# Mutating a nanobody against a DUF1330 protein

The target was a DUF1330 domain-containing protein from Actinomycetes.

Target sequence: MAAYVISEVEILNQTLADEYRRLAEASIHRYGGRYVVRGAQPEPVEGAWPPGRRLVIVEFPDMDRAKEWYASPEYAEALKMRQSALDRRLLFAEGLPE

Starting nanobody, numbered sequentially along the chain: QVQLQESGGGLVQAGGSLRLSCAASGFTDSSFVEGWYRQAPGKEREFVAAIFGYTSPVYADSVKGRFTISRDNAKNTVYLQMNSLKPEDTAVYYCAAIVFEGRVIYIYWGQGTQVTVSS

Predicted structure:
């Protein structure tokens, strides 16, 4: 079953966010992930969504691969700058079987 | 100021077993990820296994079924049980922790312990 890494993000520093995204993207691809939604501004249909918050969704082949990616030395390099680059909430969610 | 200290490395024959320990000190009431990594001479450091808090552990494909990661909360120690060892498992093994304090992320590494598997 596919796994989804879901982030709600606010950019705190654009230069650091660009560098974070470059490093994060490389690590995601290395571990078999692919972006499904990449920084889109959601359109709220019901409920409120804070202006400026963006949505990122990455698909991994399964939950084990998503966890391996997050714990990887490659992603650790991006994590060092994440707190200065972005304010975020990050979730792992397992998809349905096909 | 988290400190991580690995122990339990050594020389072992192929097919044998070793148990690595990673004693942690200085942790507070943070959420965290704890894992084991390894680096063979001339190679990049690679992921071996990790625990995400109290969820199921995750393993690299190359060690799945042979290695088991576990945690003793009372001793604040993470273990890596390595069974059916192969010469390609020879490496320096590092433990690491990703510690969350609110929005701040701290990444800590141990000094490493050598594992040598002879054929």
């Amino acid at each position: 079953m596919a796994a989804y890494v879901i982030s709600e993000v606010e950019i705190l520093n654009q230069t650091l966010a660009d560098e974070y995204r470059r490093l994060a993207e490389a690590s995601i691809h290395r571990y078999g992930g692919r972006y499904v939604v990449r920084g889109a501004q959601p359109e709220p249909v019901e409920g409120a969504w804070p202006p400026g918050r963006r949505l990122v969704i990455v698909e991994f082949p399964d939950m084990d691969r998503a966890k391996e990616w997050y714990a990887s030395p490659e992603y650790a390099e991006a994590l060092k700058m994440r707190q200065s680059a972005l304010d975020r909430r990050l979730l792992f969610a397992e998809g349905l079987p096909e | 100021q988290v400190q991580l200290q690995e122990s339990g490395g050594g020389l072992v024959q192929a097919g044998g077993s070793l148990r690595l320990s990673c004693a942690a000190s200085g942790f507070t009431d943070s959420s965290f990820v704890e894992g084991w990594y390894r680096q063979a001479p001339g190679k990049e450091r690679e992921f071996v296994a990790a625990i995400f808090g109290y969820t199921s552990p995750v393993y690299a494909d190359s060690v799945k079924g042979r290695f088991t990661i576990s945690r003793d909360n009372a001793k604040n120690t993470v273990y890596l049980q390595m069974n059916s060892l192969k010469p390609e498992d020879t490496a320096v093994y590092y433990c690491a922790a990703i510690v969350f304090e609110g929005r701040v992320i701290y990444i800590y590494w141990g000094q490493g312990t050598q594992v040598t598997v002879s054929s």

All structures and changes in binding described here were computed, and none was measured.

## Step 1: F52W

The CDR2 mutation F52W was predicted to destabilize the complex. The binder's F52 had rested against K67, Y70 and A71 on a target helix, whereas the tryptophan variant could not be placed reliably. The larger ring may have been a poor fit for that surface. The starting design remained the incumbent, the best so far.

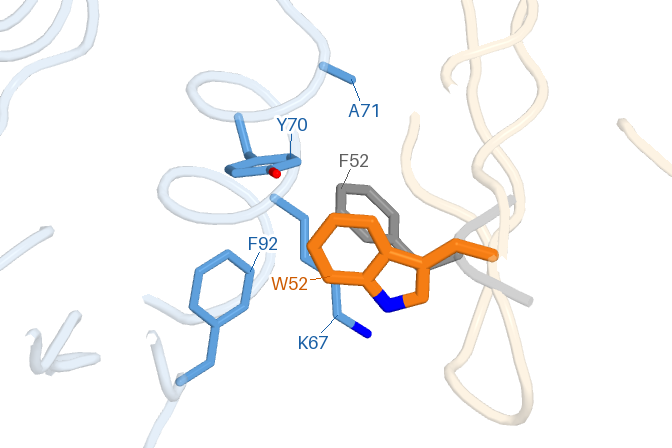
F52W overlaid on the incumbent's pose, with the old side chain gray, the new one orange, and target K67, Y70, A71 and F92 blue. Dashes in these pictures mark polar contacts in a single prediction; a bond that most other predictions lack is treated as absent in the text.

## Step 2: F52Y + S56Y

F52Y + S56Y underperformed the incumbent in silico. One mutation added a hydroxyl to the ring lying against the target helix, and the other enlarged a serine that only grazed target K67. No dependable binding geometry emerged, and either change could have been responsible.

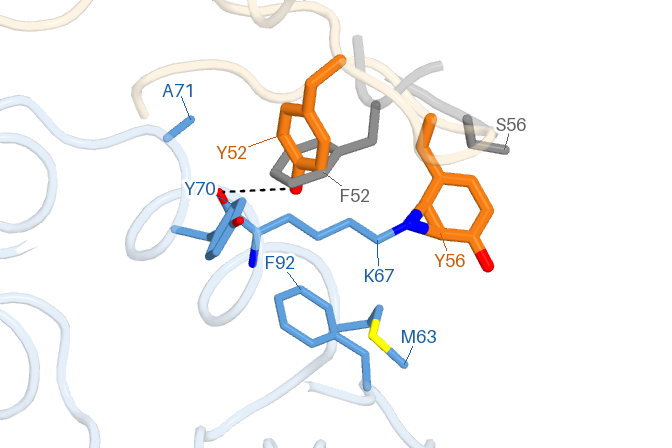
F52Y + S56Y beside target M63, K67, Y70, A71 and F92.

## Step 3: A50G + R103S

Pairing A50G + R103S gave a predicted loss. The binder's A50 had lightly touched target A71, while R103 in CDR3 had formed a salt bridge with target D87. Glycine may have loosened the backbone, and serine lacks the charge for that bridge, but the variant's placement was too uncertain to check either idea.

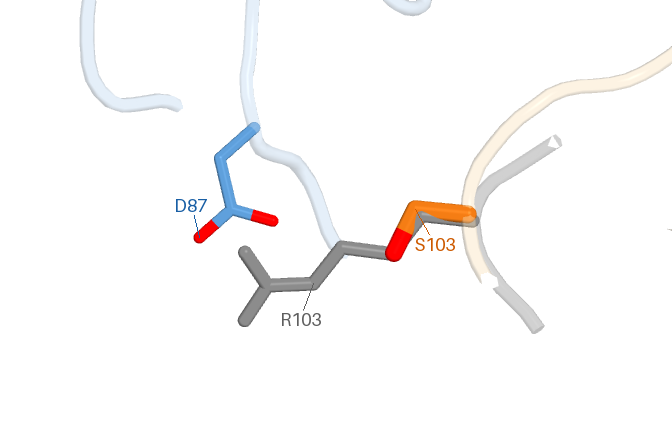
R103S overlaid on the incumbent's pose, near target D87.

## Step 4: V58Y + R103H

V58Y + R103H was predicted to be damaging. In CDR2, V58 had sat against target D64 and K67, where tyrosine might be too bulky. Histidine, shorter than arginine and mostly neutral, would also be a poorer partner for target D87. With no trustworthy model of the complex, both explanations stayed tentative.

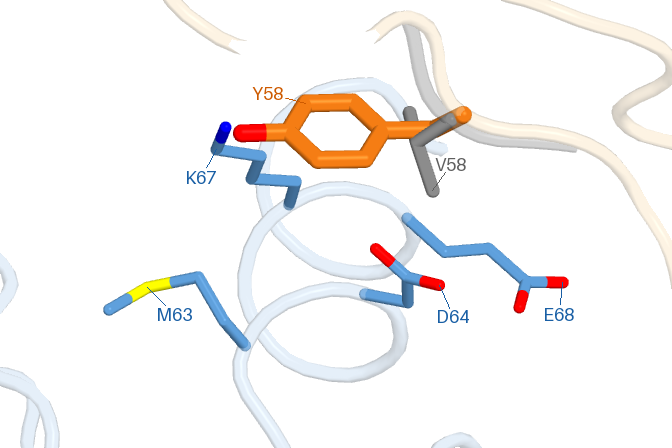
V58Y superimposed on the earlier pose, with target M63, D64, K67 and E68.

## Step 5: F52E

With F52E, the design underperformed in silico. A charged carboxylate replaced the ring that had covered target Y70, A71 and K67, and no clear binding mode was found. Glutamate might seem a natural partner for the lysine, but the result suggested that nonpolar packing mattered more here.

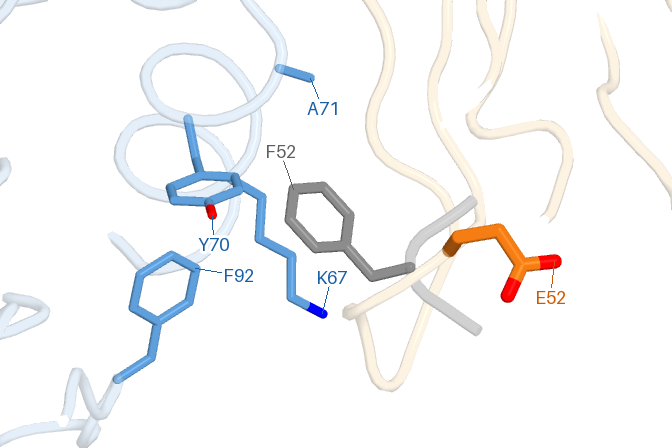
F52E overlaid on the incumbent's pose, with target K67, Y70, A71 and F92.

## Step 6: R103N

On its own, R103N brought a predicted loss. Asparagine has neither the reach nor the charge that arginine used to pair with target D87. Losing the salt bridge was a plausible cause in this background, although the new contacts could not be established.

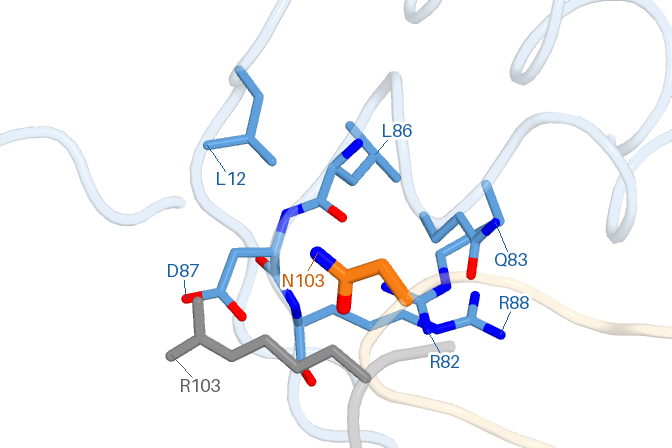
R103N superimposed on the earlier pose, with target residues including R82, Q83 and D87.

## Step 7: S56E

S56E was predicted to destabilize the complex. Serine had only brushed target K67, and the glutamate variant had no reliable placement. So slight a contact did not explain the loss, but once again an acid near that lysine failed to help.

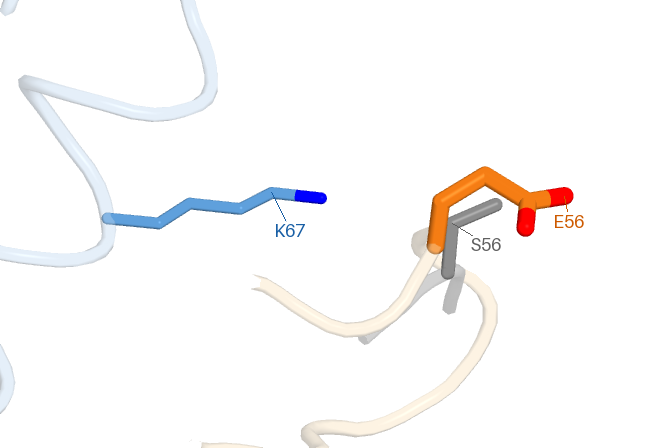
S56E overlaid on the incumbent's pose, beside target K67.

## Step 8: I107Y

In CDR3, I107Y underperformed in silico. Isoleucine had nestled against target A76 and L79, a nonpolar patch that may suit a compact aliphatic group better than a long, hydroxyl-tipped ring. The variant's geometry was uncertain, and the starting design was still the incumbent.

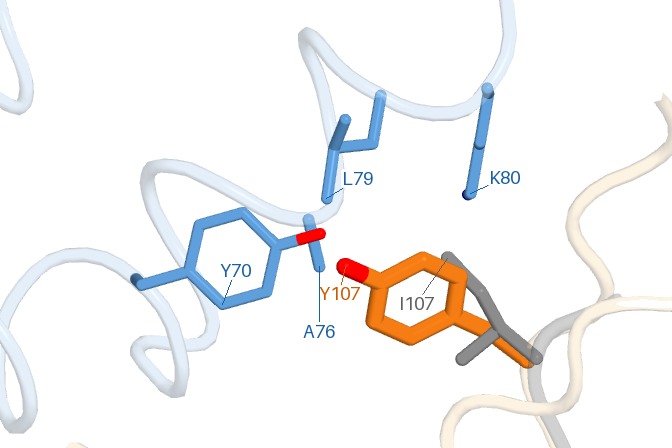
I107Y among target Y70, A76, L79 and K80.

## Step 9: I98F

I98F produced a large predicted gain. At this CDR3 position, isoleucine had leaned on target L79; phenylalanine kept that contact and reached Y70 and A71 as well. The broad ring probably filled space between the two helical segments, joining their nonpolar surfaces into a continuous patch.

The binder's I105 lost its backbone hydrogen bond to target Q83, a cost the added packing apparently outweighed. I98F was carried forward in the new incumbent.

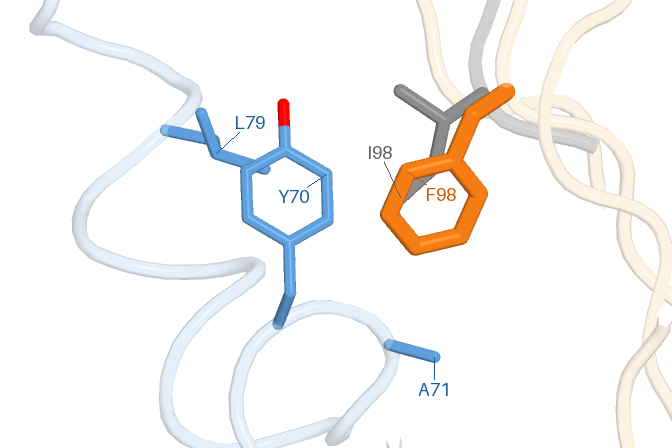
I98F with target Y70, A71 and L79.

## Step 10: V58K + F98M

V58K + F98M was predicted to be severely damaging. Flexible methionine replaced the ring spanning target Y70, A71 and L79, while lysine put a positive charge where valine had touched both D64 and K67 of the target. Losing the ring was a natural suspect, but the mutations were not separated and no convincing complex emerged.

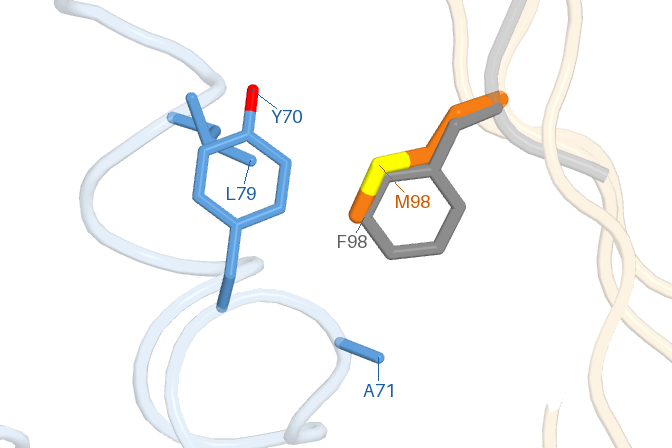
F98M superimposed on the incumbent's pose, with target Y70, A71 and L79.

## Step 11: R103T + I105V

R103T + I105V was predicted to be tolerated, with no clear change, and was not kept. Threonine gave up the salt bridge to target D87, but position 103 gained a backbone hydrogen bond to target R82. The binder's I105 had skimmed target Y70, L79 and R82, and valine skimmed only Y70.

Arginine was thus dispensable here, unlike in step 6. The new hydrogen bond, the accompanying valine or the presence of F98 may have compensated.

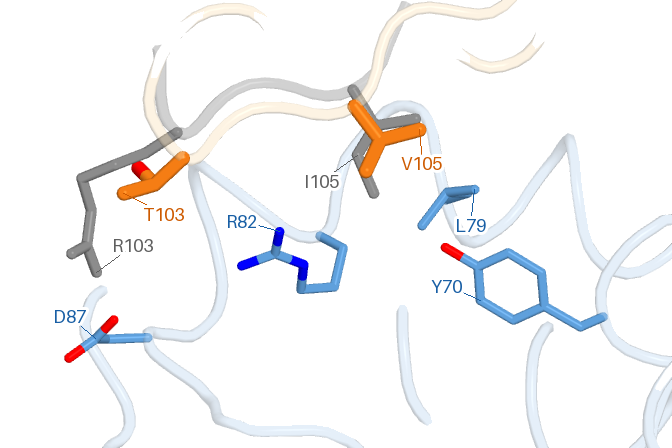
R103T + I105V near target Y70, L79, R82 and D87.

## Step 12: V33T + F52V

A large predicted loss followed V33T + F52V. In the incumbent, V33 made only glancing contact with target A71, whereas F52 lay across target K67, Y70 and A71. Shrinking that ring seemed the likelier cause, though the variant could not be positioned reliably and threonine may have contributed.

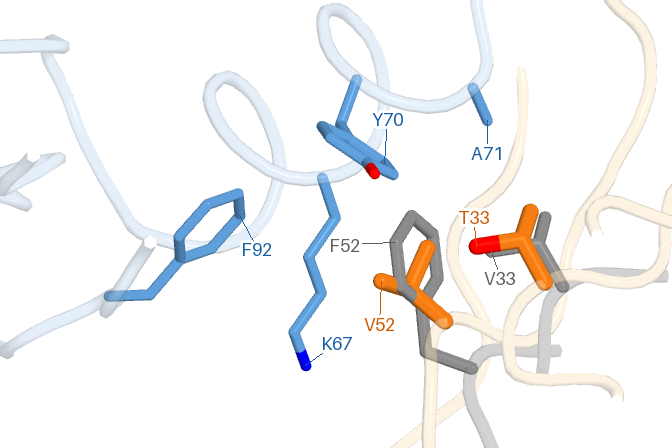
V33T + F52V beside target K67, Y70, A71 and F92.

## Step 13: V104D

V104D was about neutral in silico, so the incumbent stayed. Aspartate rested against target Q83 as valine had, and the binder's R103 gained a backbone hydrogen bond to target R82. This polar part of the site apparently did not need a hydrophobic partner.

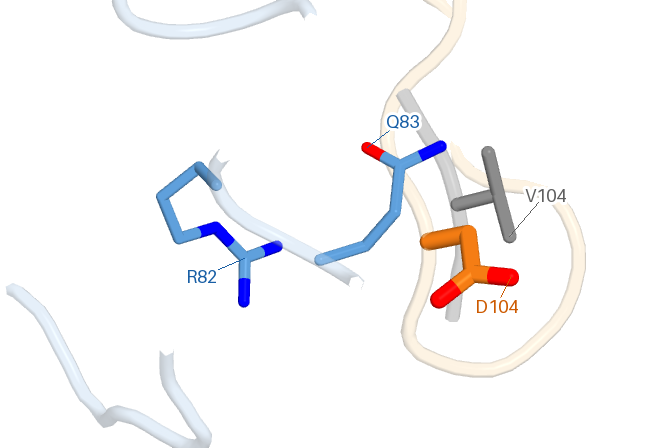
V104D next to target R82 and Q83.

## Step 14: S31L + F32N

The CDR1 pair S31L + F32N was predicted to destabilize the complex strongly. Position 31 had no persistent target contact before or after, but asparagine lost the packing that F32 had made against target Y70. Elsewhere, binder F100 settled against Y70 and binder R103 gained a backbone hydrogen bond to target R82, without rescuing the design. The lost nonpolar contact was the simplest explanation, though S31L could not be excluded.

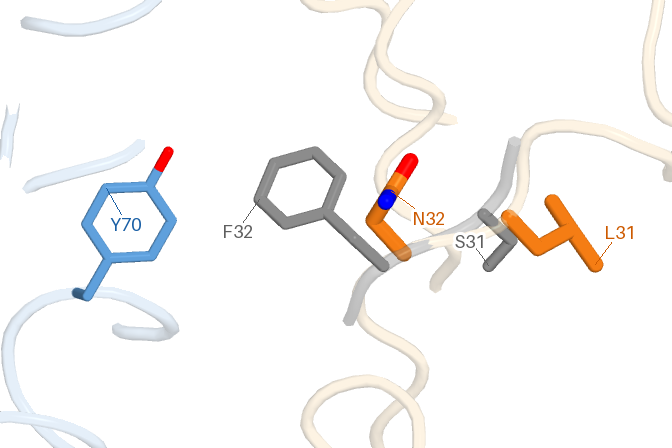
S31L + F32N with target Y70.

## Step 15: F32L

F32L was predicted to be tolerated, roughly matching the incumbent without replacing it. Leucine preserved the packing against target Y70. Together with step 14, this suggested that position 32 needed hydrophobic bulk but not necessarily an aromatic ring.

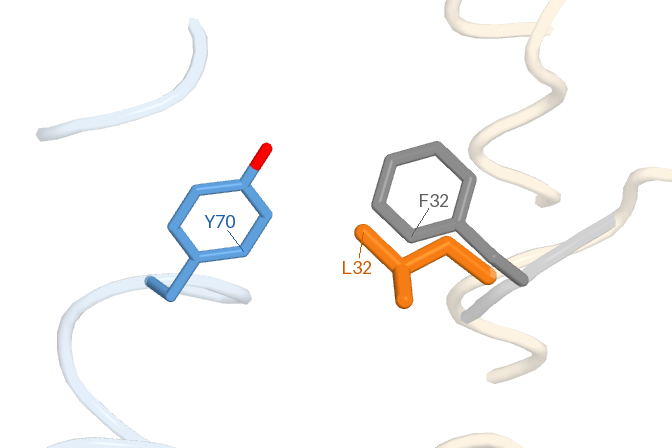
F32L beside target Y70.

## Step 16: Y54D + I105V

Y54D + I105V outperformed the incumbent in silico, and both mutations were carried forward. Neither tyrosine nor aspartate at binder position 54 engaged the target consistently. Valine at 105 kept faint contacts with target Y70 and R82 and lost the one with L79. These contacts did not explain the gain, and since neither mutation was tried alone, the credit belonged to the pair.

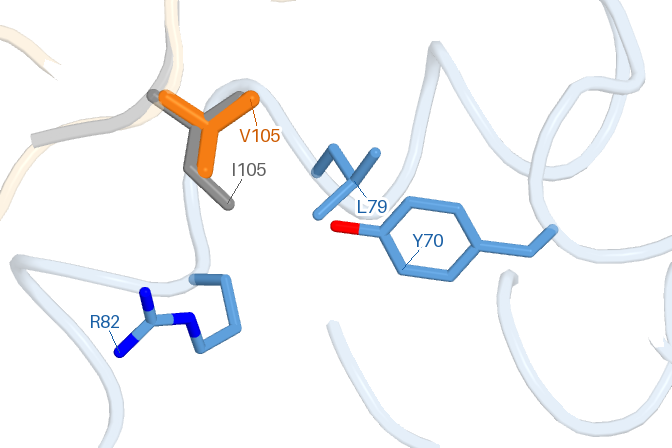
I105V near target Y70, L79 and R82.

## Step 17: F52T + F98L

F52T + F98L led to a large predicted loss and was discarded. Both binder rings had pressed against target Y70 and A71, with F52 also reaching K67 and F98 reaching L79. The smaller replacements probably could not cover the same surface, although no reliable structure emerged and their separate effects were unknown.

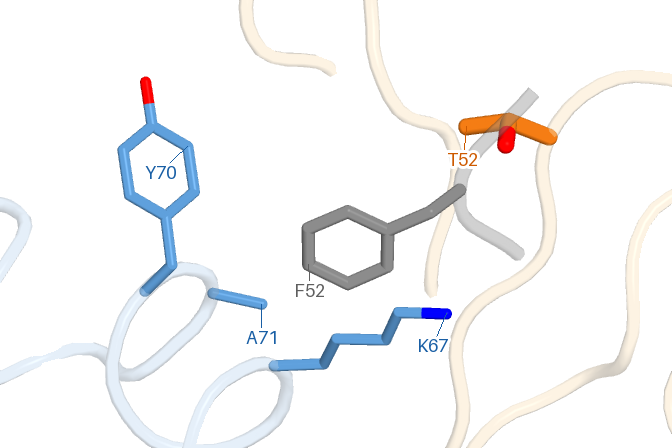
F52T overlaid on the incumbent's pose, with target K67, Y70 and A71.

## What this target wants from a binder

The best design overall was Y54D + I98F + I105V, from step 16. It far outperformed the starting nanobody in silico, and its interface was modelled with confidence.

Final sequence: QVQLQESGGGLVQAGGSLRLSCAASGFTDSSFVEGWYRQAPGKEREFVAAIFGDTSPVYADSVKGRFTISRDNAKNTVYLQMNSLKPEDTAVYYCAAFVFEGRVVYIYWGQGTQVTVSS

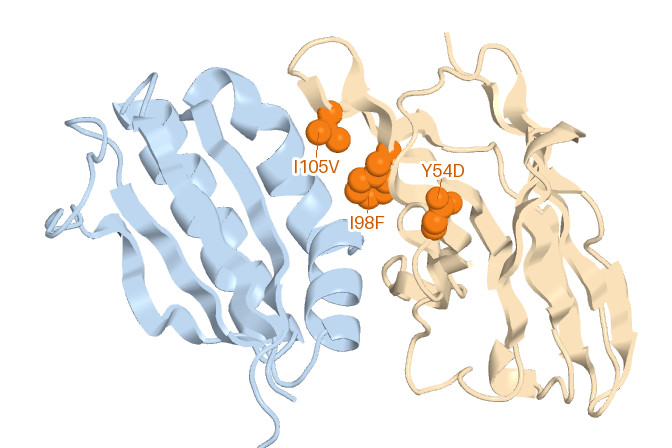
The final complex, with the target pale blue, the binder pale orange and the side chains of Y54D + I98F + I105V as orange spheres.

Above all, the predictions favor hydrophobic coverage of target Y70, A71 and L79. Phenylalanine was the best residue tried at binder positions 52 and 98, while either phenylalanine or leucine served at 32. Compact nonpolar side chains flanked this core, with V58 against target D64, K67 and E68, and I107 against target A76.

The binder's Y37 hydrogen-bonded to the backbone of target A71, its T55 hydrogen-bonded to target K67, and its F47 lay against target E68 and A71. None of these was mutated, so their importance went untested.

Near target R82, Q83 and D87, the predictions allow more freedom once F98 is present: position 104 accepted aspartate, and 103 accepted threonine alongside I105V. They favor keeping Y54D + I105V together. They argue against resizing or charging F52, removing the ring at 98, making 32 polar, or putting tyrosine at 107, though some of that evidence came from paired mutations. Nor do they favor adding an acid at 52 or 56 merely because target K67 is close.